# Redesigning a minibinder against ribosomal protein bS6

The target was small ribosomal subunit protein bS6 from Bacteroidota.

Target sequence: MDIKPKKFKNEYETTFILNPDLPEDGRKKAVDKIVQLIKDNDGTVHNLEHWGMRRLAYPIAKRNSGYYVFIEFNAYSEFIKRLERDFRYDEDIIRYLTVKLDKHALAFNKKRREQGFGMRKELKQ

Starting binder: SEEERIEQAKEYMRAFIDAFNEFAEEEGPLSDETIEYFKQALIAYVNFRFGVPPEEAEELIDQ

All structures and binding outcomes here were predicted by computer rather than measured.

## Step 1

T34→V left predicted binding unchanged against the starting design, the first reference. The binder's threonine had rested against target H104. Valine is similar in size but lacks the hydroxyl; its contacts were unknown because the variant could not be placed reliably. The reference stayed, as it did whenever a variant failed to beat it.

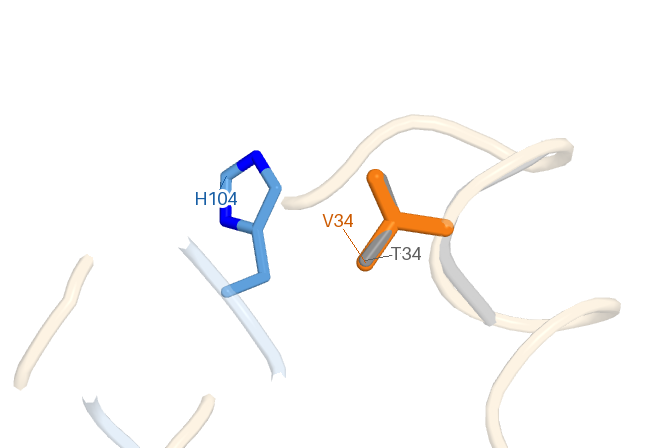
T34→V beside target H104, with the old side chain gray, the new one orange and target residues blue. Here and below, any dashes link polar atoms that lie close in one sampled model; some don't hold up in repeat predictions, and the text doesn't count them.

## Step 2

T34→N + Y45→V + N47→W ranked worse. In the reference, binder Y45 lay against target L97 and M119 and hydrogen-bonded to E122, while binder N47 bonded to target R95. Valine cannot reproduce tyrosine's reach or hydroxyl, a possible cost, but the variant's placement was uncertain.

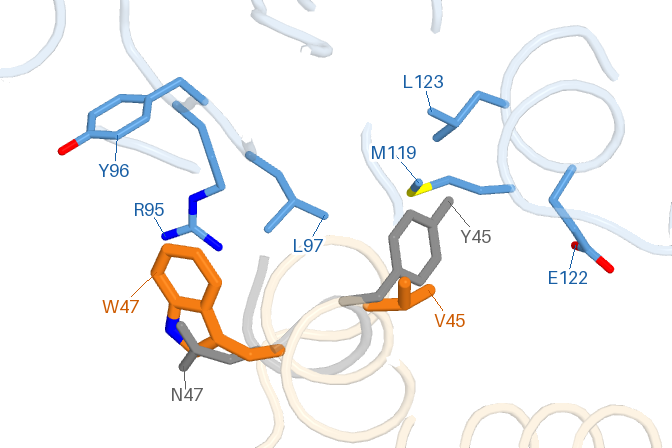
N47→W and Y45→V near target R95, L97, M119 and E122.

## Step 3

F16→W + E26→M + F50→K was expected to be a weaker binder. Binder F16 had touched target F108, E26 had formed a salt bridge with target K111, and F50 had only grazed the surface. Uncharged methionine cannot keep that bridge, though no dependable structure showed which replacement mattered.

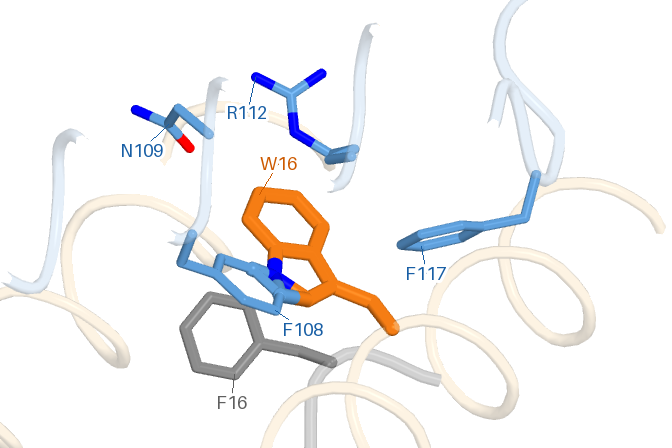
F16→W near target F108, N109, R112 and F117.

## Step 4

With F20→I + F38→V, predicted binding was reduced. Both rings had met target F108, and binder F38 also covered H104 and A105. Smaller, branched side chains may have left this patch poorly filled, but the model gave no trustworthy arrangement.

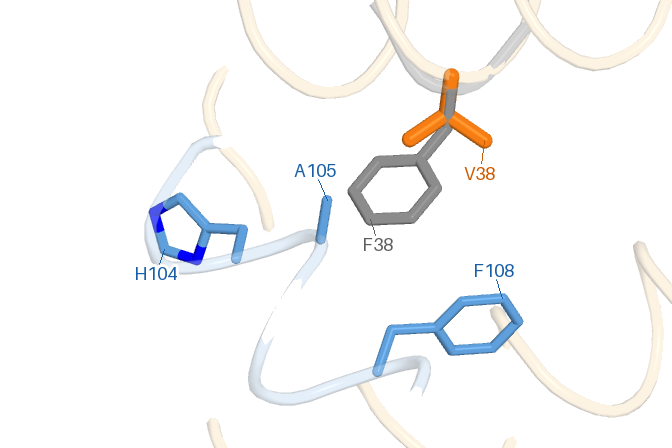
F38→V, overlaid on the earlier pose, with target H104, A105 and F108.

## Step 5

E11→Q + F23→A was inferior by the score. Binder E11 had no lasting contact, whereas F23 lay across target H104, A107 and F108. Losing the ring was the likelier cause, although the variant's position was again unresolved.

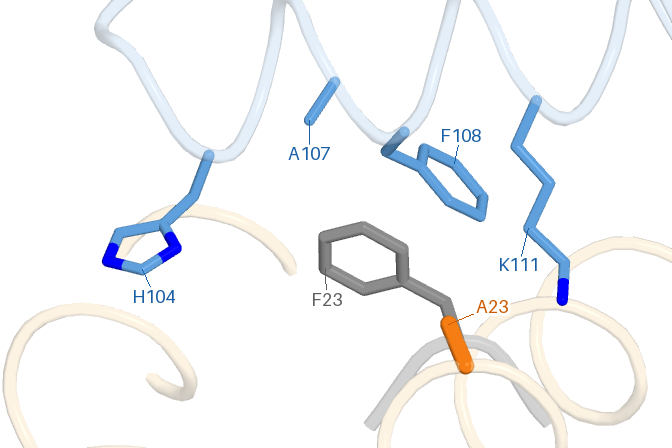
F23→A, overlaid on the earlier pose, with target H104, A107, F108 and K111.

## Step 6

A19→F ranked far better and became the reference. The binder's alanine had reached only target F108; phenylalanine also met K111, R112, Q115 and F117. The ring probably filled vacant space between aromatic neighbours and the long, partly nonpolar stems of charged side chains. Elsewhere, binder E27 gained a hydrogen bond to target H104.

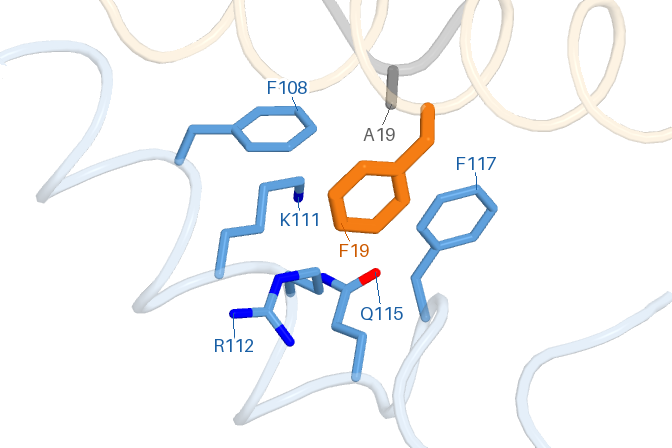
A19→F among target F108, K111, R112, Q115 and F117.

## Step 7

T34→V + A41→Y + R49→F improved predicted binding, and all three were carried forward. Binder V34 kept the contact with target H104. Where A41 had made no stable contact, tyrosine hydrogen-bonded to target E13 and R112 and touched V99 and M119.

Binder R49 had sat near the like-charged target R54, whereas phenylalanine nestled against W51, Y68, M119 and L123. Binder Y45 also gained bonds to target E13 and T15. Since T34→V had been neutral earlier, positions 41 and 49 were the likelier contributors, but neither was tested alone.

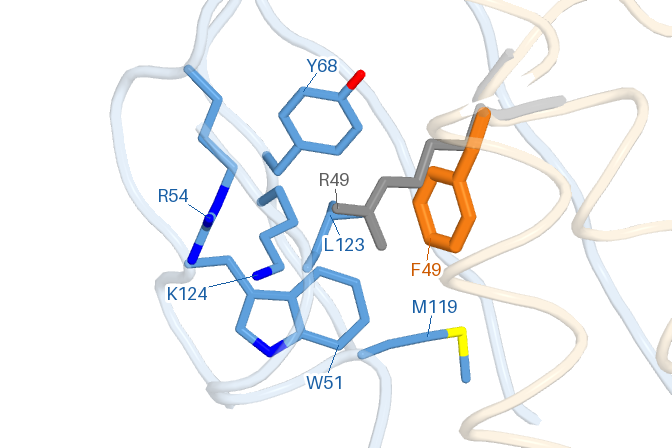
R49→F near target W51, R54, Y68, M119 and L123.

## Step 8

Predicted binding fell with F16→L. Leucine still touched target F108 and added R112, but binder F23 lost target K111 and binder Y45 lost its bond to T15. Phenylalanine's shape may have seated the neighbouring side chains better.

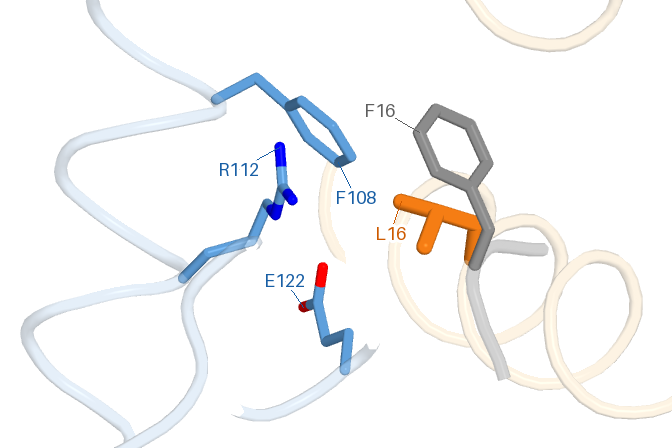
F16→L near target F108, R112 and E122.

## Step 9

Y41→R + Y45→L ranked worse. Arginine formed a salt bridge with target E13 and bonded to N109, but gave up tyrosine's packing. Leucine only brushed target L97 and M119 and could not hydrogen-bond to E13 or T15. The new charge pair apparently did not repay the loss of two tyrosines.

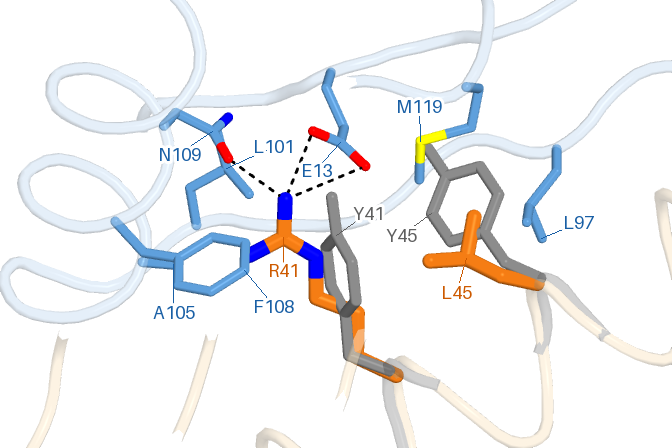
Y41→R and Y45→L near target E13, L97, N109 and M119.

## Step 10

R5→W + F38→S was expected to be a far weaker binder. The binder shifted, with position 5 leaving target A57 for R54, Y68 and M119. Serine kept none of F38's contacts with target H104, A105 and F108, and binder F19 and F20 lost contacts too. A missing anchor, the added bulk or both could have caused the movement.

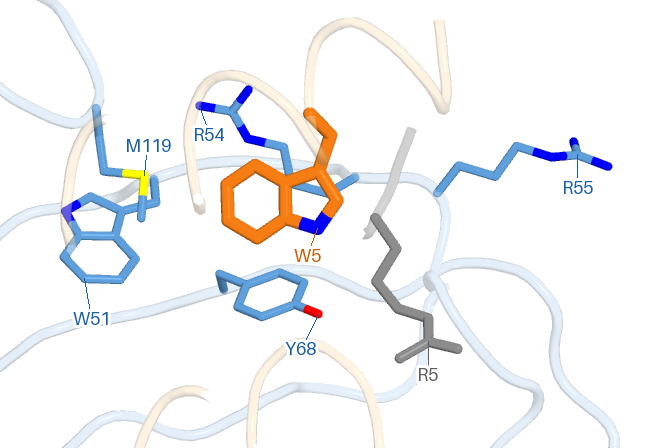
R5→W near target R54, Y68 and M119, with the old binder overlaid on the new pose.

## Step 11

A44→K made no appreciable difference to predicted binding and was not kept. Like alanine, lysine touched target L97, presumably through its carbon stem, and its charge found no partner.

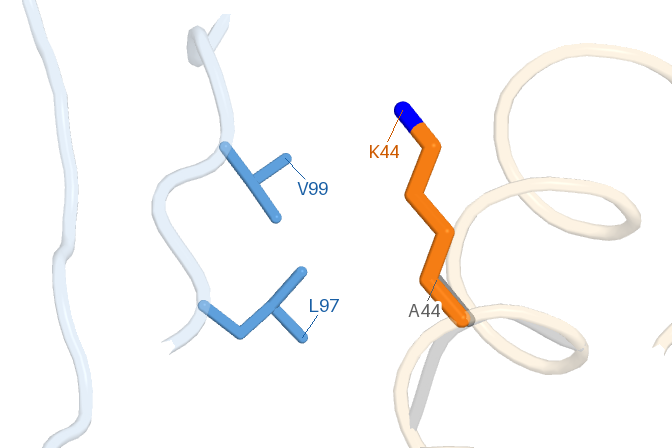
A44→K beside target L97 and V99.

## Step 12

M13→I + I35→T was superior by the score and became the reference. Neither binder position had a persistent target contact before or after, so the contacts did not explain the gain. An effect on the binder's own helices was possible.

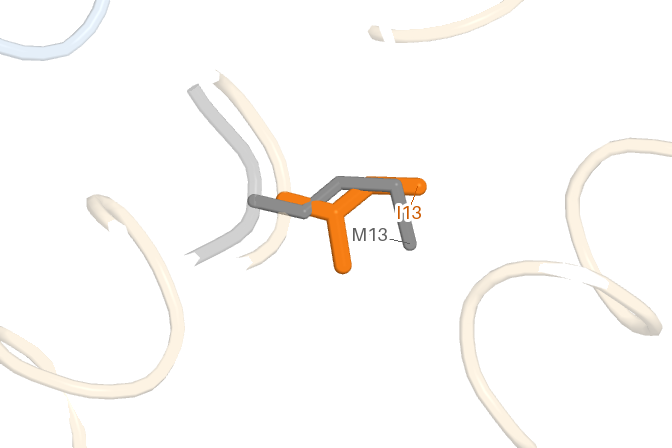
M13→I, with no target residue close enough to be drawn.

## Step 13

E11→K + F16→Y + N47→Q reduced predicted binding. Reversing the charge at binder position 11 removed the reference's salt bridge with target K124. Tyrosine kept the contact with target F108, but the longer glutamine lost N47's bonds to R95, and binder F48 lost its backbone bond there too. These polar losses plausibly contributed.

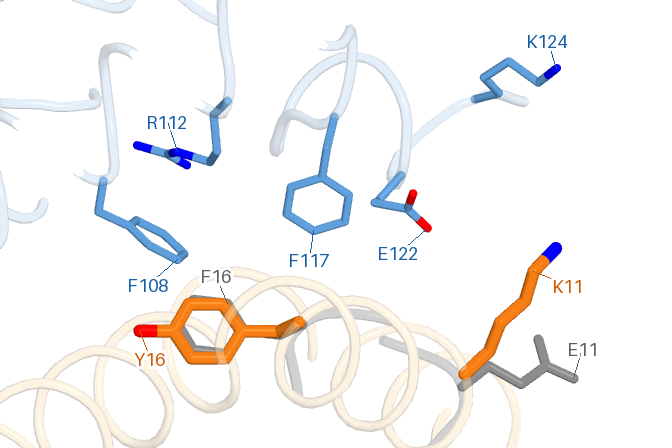
F16→Y and E11→K near target F108, R112, E122 and K124.

## Step 14

On its own, F48→Q was inferior by the score. The binder's ring had spanned target T15, I17, R95, Y96 and L97. Glutamine bonded to the Y96 backbone but lost T15, I17 and L97, while binder Y45 lost its hydrogen bonds. This part of the target's sheet seemed to favor broad nonpolar coverage.

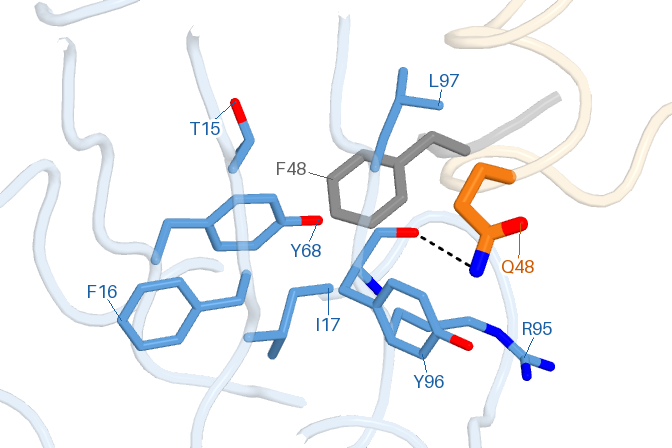
F48→Q against target T15, I17, R95, Y96 and L97.

## Step 15

Y12→R + F19→V + Y37→K ranked far worse. Binder Y12 had touched target E122, F19 had filled the site beside F108, and Y37 had met A105 and bonded to the K100 backbone. Removing three rings probably cost much packing, but no credible pose emerged to confirm it.

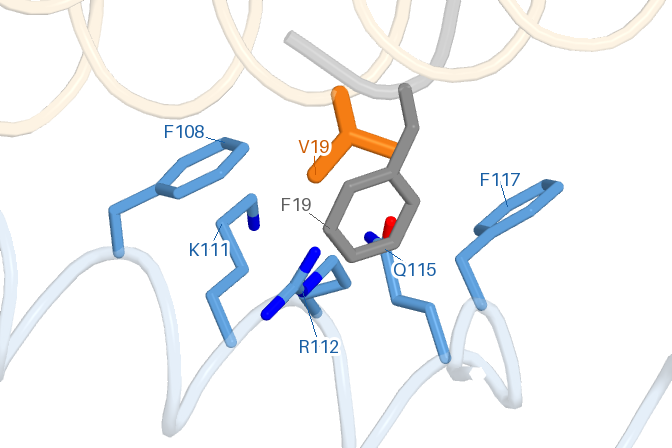
F19→V near target F108, K111, R112, Q115 and F117.

## Step 16

Q8→E + F19→E + Y41→K left predicted binding about level, and the reference stayed. Binder position 8 went from marginal contact to a salt bridge with target R55. Binder E19 covered less than phenylalanine but paired with target R112 and K121, and binder K41 paired with E13 while retaining V99. Matched charges may have offset the lost rings.

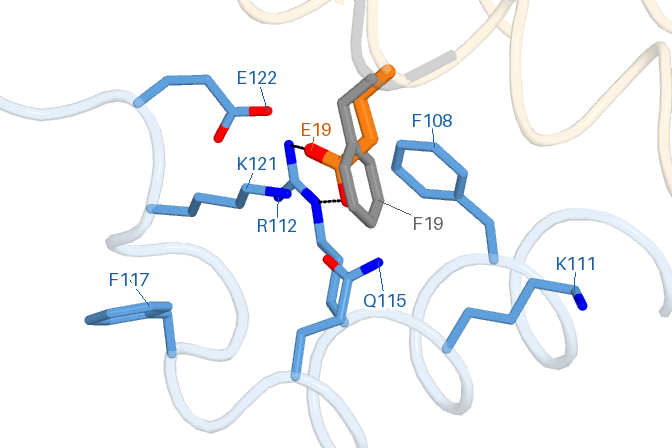
F19→E near target F108, R112, F117 and K121.

## Step 17

E11→D + F20→L + F23→Y was expected to be a weaker binder. The shorter aspartate lost target K124, while leucine kept F108. Tyrosine gained a bond to target H104 but no longer touched K111. Binder Y45 and F48 also lost bonds, so no single cause stood out.

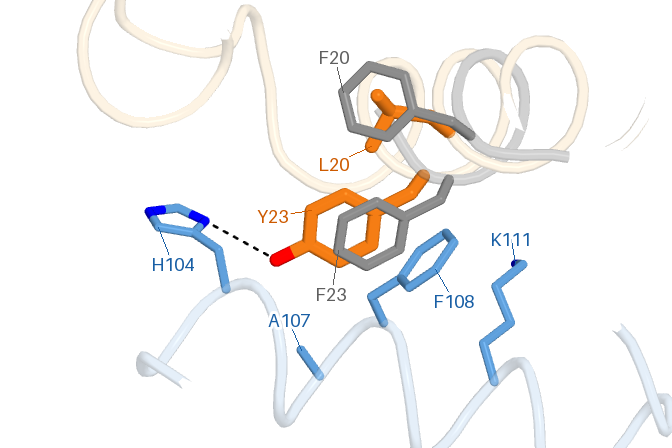
F23→Y and F20→L near target H104, A107, F108 and K111.

## Step 18

Q8→A + A44→K + F49→L ranked about the same and was not adopted. Binder Q8 had little contact to lose, and K44 again touched target L97. Leucine kept target Y68 but lost W51 and L123, suggesting that a smaller nonpolar side chain could serve at position 49.

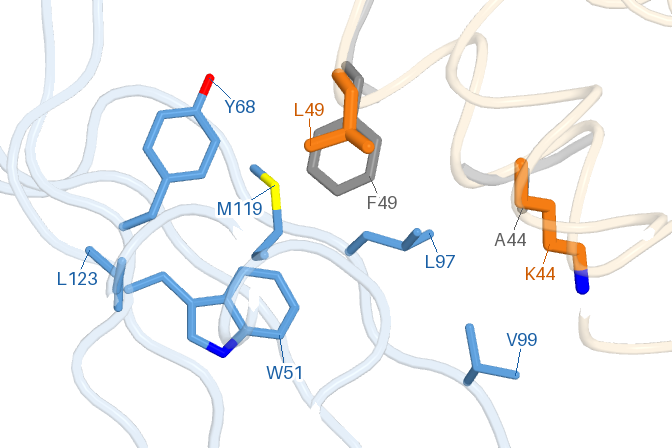
F49→L and A44→K near target W51, Y68, L97 and L123.

## Step 19

Predicted binding was greatly reduced by F23→I + E26→F + F49→Y. Isoleucine kept only target F108, losing A107 and K111. Binder F26 touched K111 but could not form glutamate's salt bridge, while Y49 kept target W51 and Y68 and exchanged L123 for M119. A weakened hold around K111 was a plausible, unisolated cause.

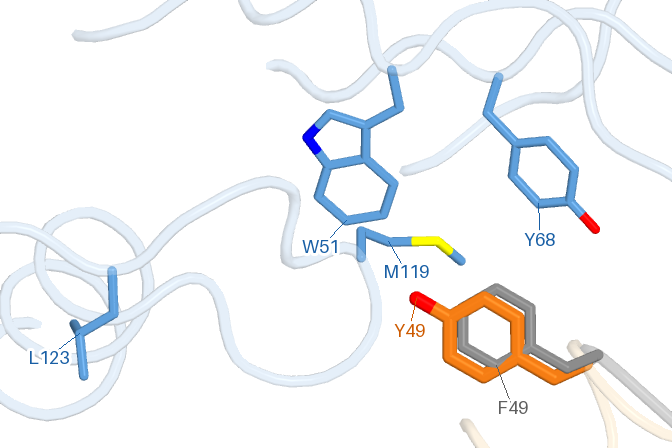
F49→Y near target W51, Y68, M119 and L123.

## What the predictions favor for bS6

The best design, from step 12, carried M13→I + A19→F + T34→V + I35→T + A41→Y + R49→F. It ranked far better than the start, with a confidently predicted interface.

Final binder: SEEERIEQAKEYIRAFIDFFNEFAEEEGPLSDEVTEYFKQYLIAYVNFFFGVPPEEAEELIDQ

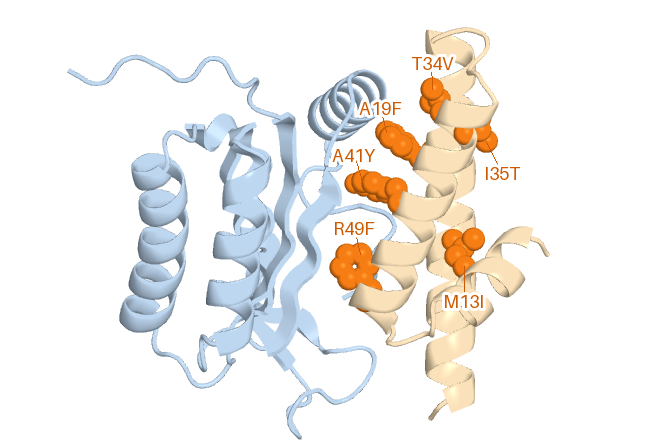
The final complex, with the target pale blue, the binder pale orange and side chains differing from the start as orange spheres.

Around target F108, the predictions favored phenylalanines at binder positions 16, 19, 20, 23 and 38, with the clearest gain at 19. On the target's sheet, they favored F48 over T15, I17 and L97, tyrosines at 41 and 45 bonding to E13, and a nonpolar residue at 49 against Y68. Binder E11, E26 and N47 supplied polar links to target K124, K111 and R95, though their roles were never isolated.

Binder positions 8, 34 and 44 appeared tolerant, and charges at 19 and 41 were accepted together with E8 when each had an opposite partner. The predictions argued against shrinking the rings around target F108 without such compensation, making position 48 polar, or breaking the existing salt bridges.